Biochemist: How does a nanobody cover a helix that exposes greasy leucine and isoleucine side chains while also satisfying the histidine, lysine and glutamine between them? That is the problem at this site on a Pseudomonas 4Fe-4S Wbl-type domain-containing protein.

The target is: MSVTYLPLEAWNKHWKLDGLRVRCRLCGSAQCFTDAVAFSHALGCKARSLKAQYPGRELTSILHQKIQSGLS

The starting nanobody, our first reference, is: QLQLQESGPGLVKPSETLSLTCTVSGGSSSYSYYYYGWIRQPPGKGLEWIGHINYRGNPNYEPSLENRVTISVDTSKNQFSLKLSSVTAADTAVYYCARDSFDTDEFHRGQGTLVTVSS

The predicted pose of the binder on its target:
């Protein structure tokens, strides 16, 4: 039985990987994983947030926490 | 510039072993406190953590996969590997390798390689 890692599942709802890019599942806009700027959704995307979004950094933090918690 | 690159067969038959290698290039540090891991994304689905191995050789695997997965490191070749035995169609995914540092914010991943499990 797999254990759901809630932070990763929350990320999975909105984002996916596409090679070296991270892509919004709703509008299809993408940026390189290494981009330092906030994610830019297509006009009218319902996933757009008033707060700046950094899905690549978010994924890195999520995976880092999973790795570190499993080793403590 | 540090790069991670996945390599291995893109097609694997059911019941056989999926075997991938990640080659790390461009690094020049003697720093050795890394975690080496694998994640995957099945078509149309979300990312799944498969497991990792730390710099002391201690693995930690996703419980649903742990009886089928082995992650290994060969530091002399700057490589680490994934072996996933007894594959089924459910194991079809884009596989990404990743390296995380123990105490810094140095996380890197590859661009992914598609592995299809099919007769």

Structural biologist: All structures and effects here come from computation, not from measurement. Numbering runs sequentially along each chain, without an antibody scheme. The binder's CDR loops meet the target helix from T60 to L71, while its framework covers target W11, L17 and L59. Each variant is compared with the reference, the best design so far.

Biochemist: What does N54L/F107Y do?

Structural biologist: N54 in CDR2 rests against target L71, and F107 in CDR3 against target T60 and L63. The variant is a far poorer predicted binder. It has no reliable bound arrangement, so contacts cannot tell us which mutation is responsible.

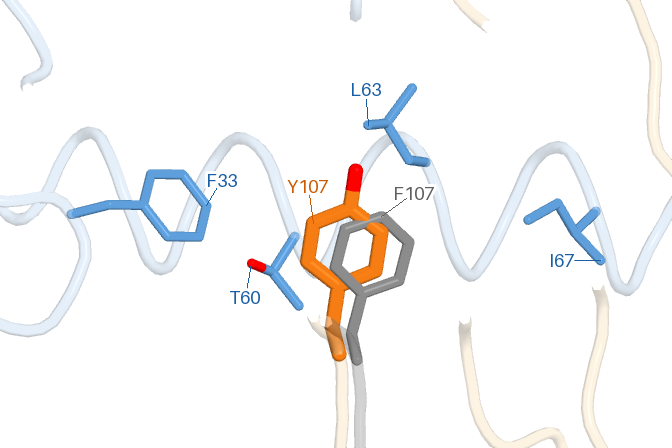
F107Y overlaid on the reference pose, with the old side chain gray, the new one orange, and target F33, T60, L63 and I67 blue. Throughout, dashed lines are the polar contacts of just the one model drawn; the text counts only contacts that most of the models share.

Biochemist: And Y35G/F107Y?

Structural biologist: Y35 in CDR1 covers target I67, Q68 and L71, further along the helix than F107. This pair is expected to reduce affinity greatly, and no convincing complex forms. Glycine plausibly leaves that patch bare, though its effect is not isolated.

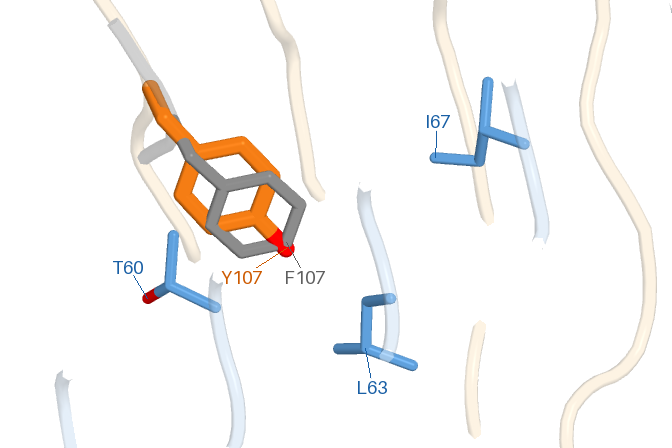
F107Y overlaid on the reference pose near target T60, L63 and I67.

Biochemist: What about Y31G/Y35L, both in CDR1?

Structural biologist: Y31 has no consistent target contact, whereas Y35 lies on the helix. By the score, the variant is far inferior, and its placement is uncertain. Leucine may cover too little, or glycine may loosen the loop.

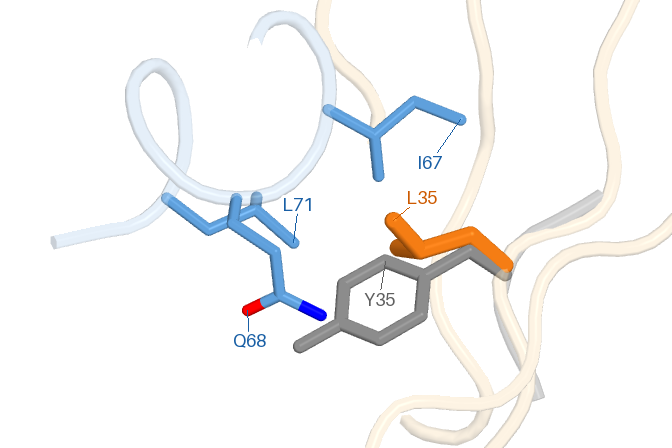
Y35L overlaid on the reference pose beside target I67, Q68 and L71.

Biochemist: How does S101T/F102N fare in CDR3?

Structural biologist: S101 only grazes target H64 and Q68, and F102 grazes Q68. The pair is expected to enhance affinity and becomes the reference. The T101 backbone hydrogen-bonds to target Q68, N102 stays marginal, and binder T104 now meets target H64. Since the gains involve backbone and a neighbour, I infer a better-seated loop, without crediting either mutation alone.

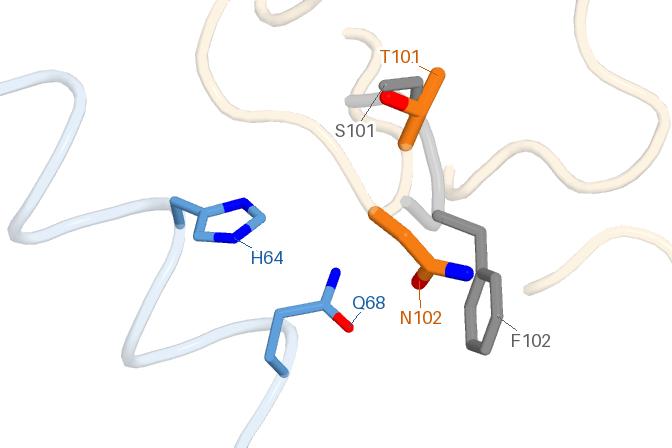
S101T/F102N with target H64 and Q68.

Biochemist: From there, what happens with Y35L/T101Y?

Structural biologist: In this reference Y35 touches target I67 and Q68, and T101 has its backbone bond to Q68. The result is a poorer predicted binder. L35 reaches target I67 and L71, Y101 keeps the bond, and the N102 backbone gains one to target H64. Losing the aromatic ring at 35 may outweigh that gain.

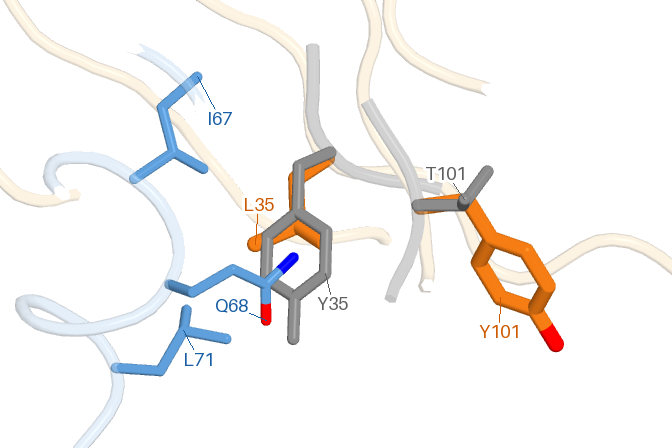
Y35L/T101Y with target I67, Q68 and L71.

Biochemist: And Y35M/F107Y?

Structural biologist: The original rings cover target I67 and Q68, and T60 and L63, respectively. Predicted affinity drops sharply, with no dependable docking. Methionine is hydrophobic but may be too flexible to replace a flat ring, although F107Y could account for the loss itself.

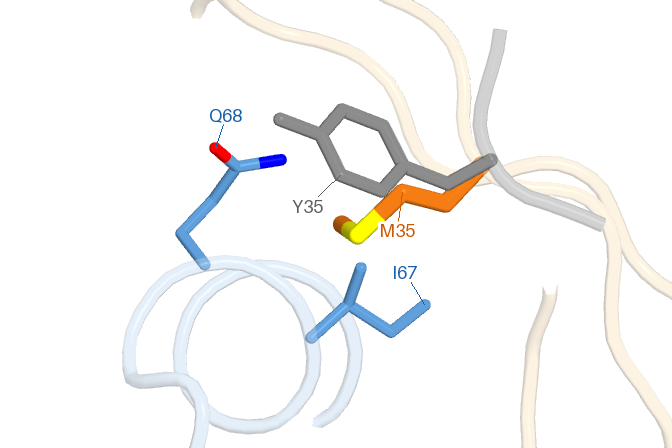
Y35M overlaid on the reference pose beside target I67 and Q68.

Biochemist: What comes of N102S/F107Y?

Structural biologist: N102 merely brushes target H64 and Q68, while F107 sits on target T60 and L63. This variant is far inferior by the score and has no settled pose. With position 102 so peripheral, suspicion falls on the added hydroxyl at 107.

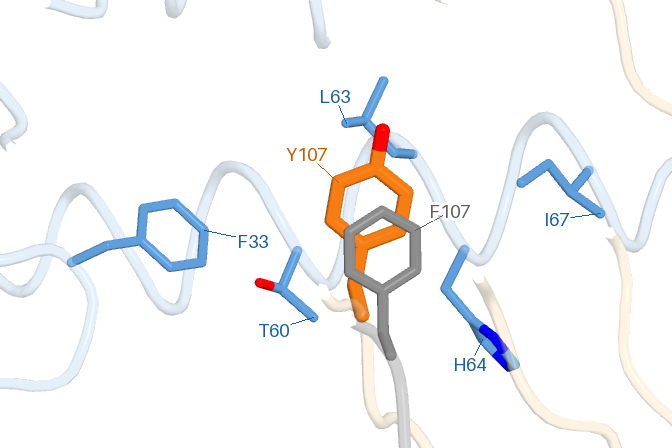
F107Y overlaid on the reference pose among target F33, T60, L63, H64 and I67.

Biochemist: Suppose the pair is T104Y/F107Y?

Structural biologist: T104 leans on target H64, next to the patch under F107. The mutations are expected to reduce affinity severely. No trustworthy complex emerges, so crowding by two larger side chains is only a guess.

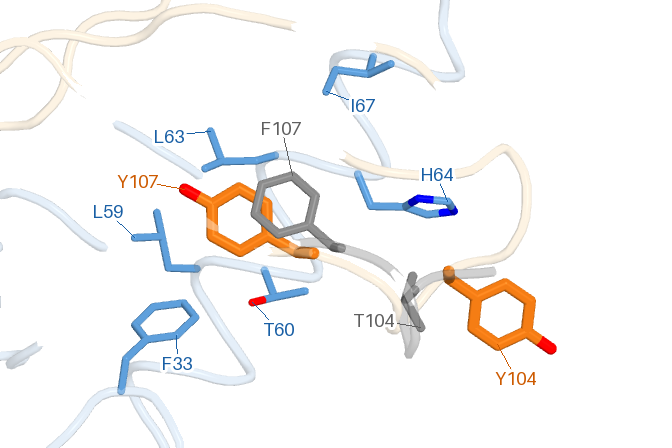
T104Y/F107Y overlaid on the reference pose near target F33, T60, L63 and H64.

Biochemist: What about Y61S/D100Y?

Structural biologist: Y61 in CDR2 hardly reaches target S72. D100 in CDR3 hydrogen-bonds to target H64 and lies against H64 and I67. This is a much poorer predicted binder. S61 makes no stable contact, and Y100 keeps only I67. The T101 backbone bond shifts from target Q68 to H64, binder T104 loses H64, and binder I39 loses target L63. A salt bridge from binder E62 to target K66 and contact between F107 and target F33 do not compensate. The small aspartate probably helps hold the loop in register.

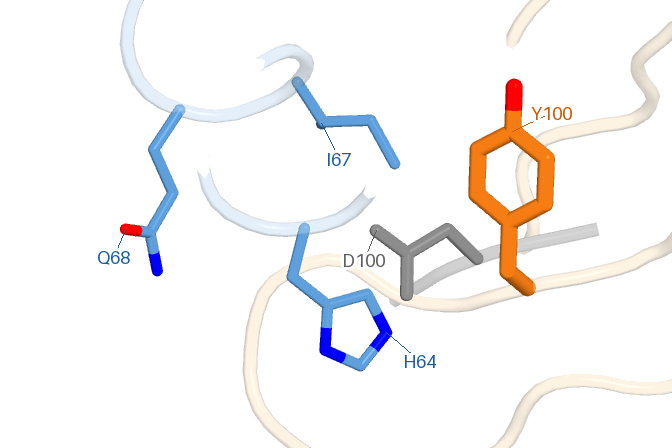
D100Y with target H64, I67 and Q68.

Biochemist: And H52V/D100N?

Structural biologist: H52 in CDR2 touches target I67 and hydrogen-bonds to its backbone, while D100 engages target H64 and I67. The variant is inferior by the score. V52 retains the packing without the bond, and N100 retains its H64 bond without the packing. Binder S64 picks up target S2, but the I39 contact with target L63 and the T101 bond to target Q68 disappear. Either the smaller residue at 52 or the missing charge at 100 could be the cause.

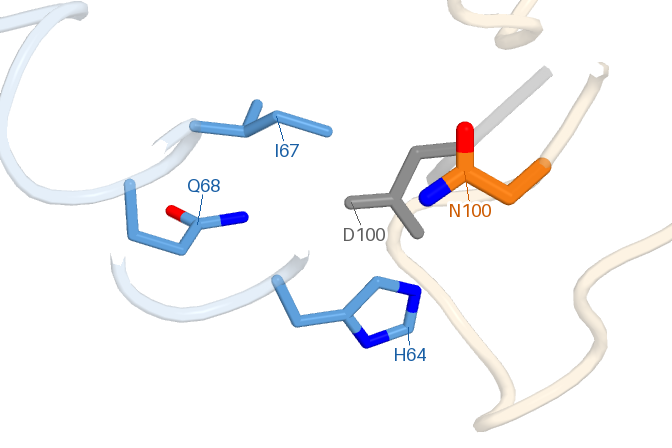
D100N with target H64, I67 and Q68.

Biochemist: How does T101S/F107Y compare?

Structural biologist: T101 bonds to target Q68 through its backbone, and F107 contacts target T60 and L63. Expected affinity is greatly reduced, and the binder finds no clear position. Serine at 101 is compatible with docking in the starting design, which again implicates Y107. Burying a hydroxyl without a partner is generally costly.

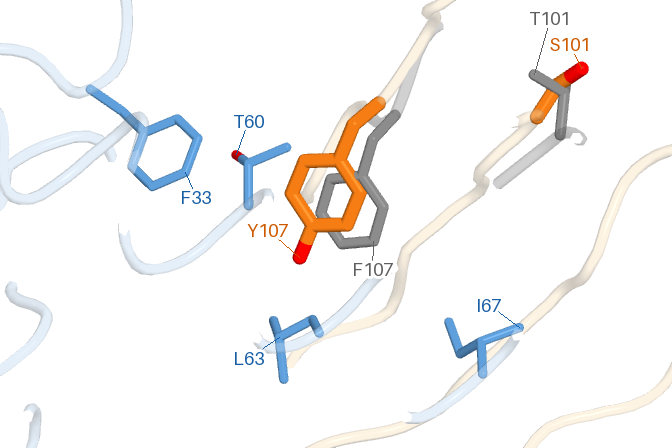
T101S/F107Y overlaid on the reference pose near target F33, T60, L63 and I67.

Biochemist: What does H52E/F107M give?

Structural biologist: It replaces the rings that meet target I67 and target T60 and L63. The outcome is a far poorer predicted binder with no credible pose. A carboxylate beside isoleucine may be unfavorable, and methionine may fill the phenylalanine's space badly, but the two cannot be separated.

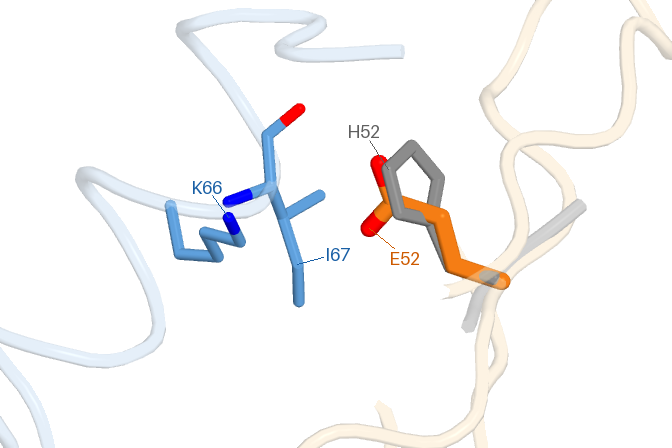
H52E overlaid on the reference pose beside target K66 and I67.

Biochemist: And H52F/N60Y, both in CDR2?

Structural biologist: H52 bonds to the backbone of target I67, and N60 to those of target G70 and S72, also touching S72. The variant is superior by the score and becomes the reference. Those backbone bonds go, but F52 still rests on I67, while Y60 hydrogen-bonds to target K66 and spreads over K66, G70 and L71. Broader aromatic coverage of the helix end probably repays the lost bonds, though neither mutation is isolated.

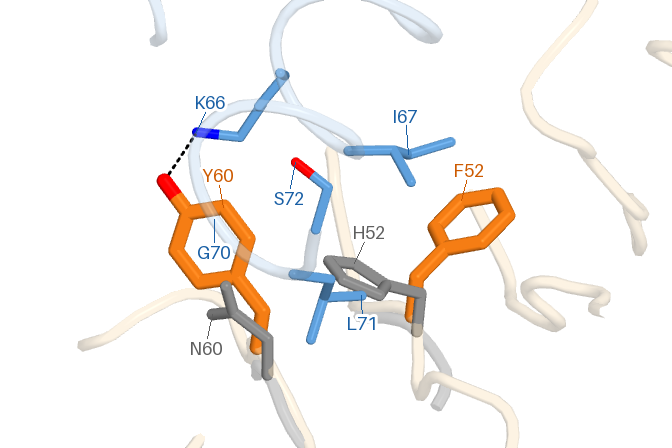
H52F/N60Y with target K66, I67, G70, L71 and S72.

Biochemist: On that background, what about N102F/F107Y?

Structural biologist: N102 still skims target H64 and Q68, and F107 still covers target T60 and L63. A large reduction in affinity is expected, with no well-defined complex. The starting design docks with F102, so Y107 is the likelier cause.

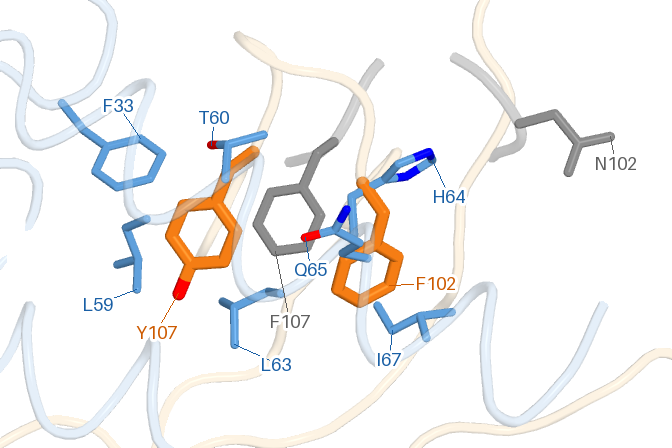
N102F/F107Y overlaid on the reference pose near target F33, T60, L63, H64 and Q65.

Biochemist: And Y35D/F107Y?

Structural biologist: Y35 here spans target I67, Q68 and L71, with F107 on its usual patch. By the score this is far inferior, and the binding geometry is unresolved. Aspartate would put charge against hydrophobic side chains, possibly adding to any penalty at 107.

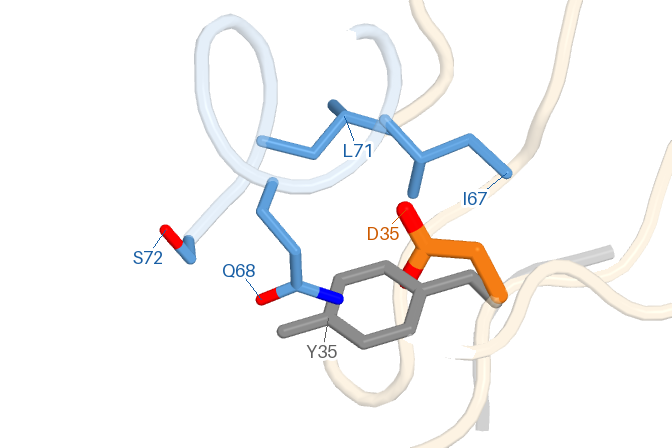
Y35D overlaid on the reference pose beside target I67, Q68, L71 and S72.

Biochemist: What happens with Y35L/N54Y?

Structural biologist: Y35 covers that same stretch, and N54 now hydrogen-bonds to the backbone of target L71. The pair makes a much poorer predicted binder. L35 keeps target I67 and L71 but loses Q68. Y54 touches L71 without the bond, and binder Y60 loses its L71 contact. The new ring may compete with Y60 for that leucine.

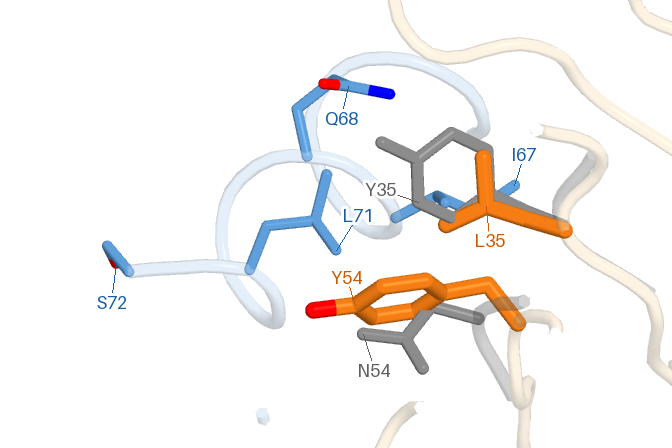
Y35L/N54Y with target I67, Q68, L71 and S72.

Biochemist: How about N58F/Y60D?

Structural biologist: N58 in CDR2 scarcely meets target L71, whereas Y60 engages target K66, G70 and L71. These mutations are expected to reduce affinity strongly. Neither new residue holds a target contact, and framework L47 loses target W11. Aspartate forms no salt bridge with K66, suggesting that the ring's coverage matters more there than opposite charge.

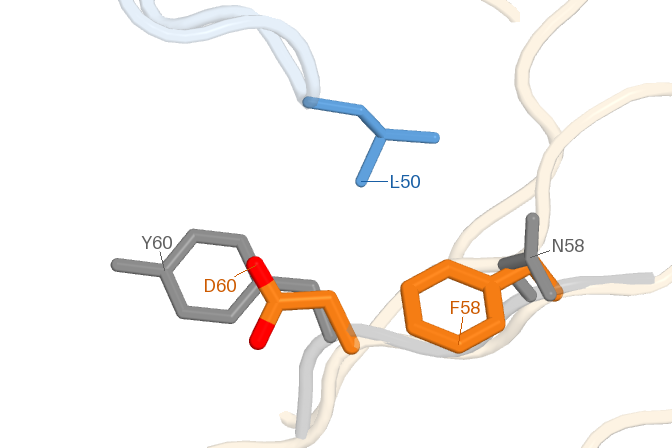
N58F/Y60D with target L50, the old binder overlaid on the new pose.

Biochemist: Which design is best overall?

Structural biologist: The one carrying H52F/N60Y/S101T/F102N. It is a far better predicted binder than the start, with a confidently modelled interface.

Its sequence is: QLQLQESGPGLVKPSETLSLTCTVSGGSSSYSYYYYGWIRQPPGKGLEWIGFINYRGNPYYEPSLENRVTISVDTSKNQFSLKLSSVTAADTAVYYCARDTNDTDEFHRGQGTLVTVSS

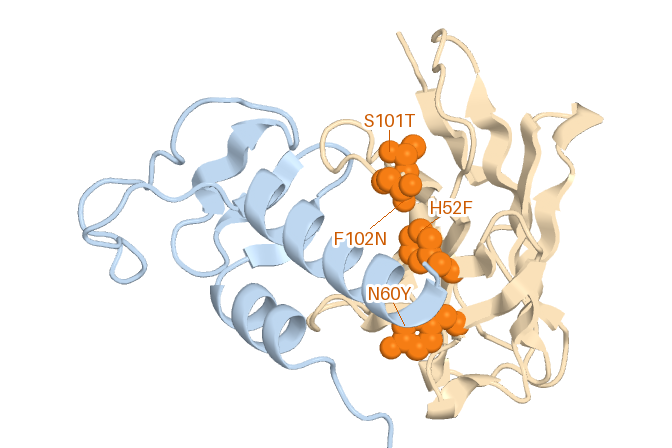
The whole final complex, with the target pale blue, the binder pale orange and the H52F/N60Y/S101T/F102N side chains as orange spheres.

Biochemist: So what does this target want from a binder?

Structural biologist: The predictions favor aromatic rings along its helix: binder F107 on target T60 and L63, Y35 on target I67, Q68 and L71, F52 on target I67, and Y60 on target K66, G70 and L71. They favor small polar residues between the rings, with D100 bonding to target H64, the T101 backbone to target Q68, and N54 to the backbone of target L71. Framework Q41, L47, Y96 and R109 surround target L17, though no variant probes them.

They disfavor trading those rings for smaller or acidic side chains, adding bulk at 54 or 100, and placing tyrosine at 107, which accompanies a lost pose every time. Because the mutations all come in pairs, each single-position preference remains an inference.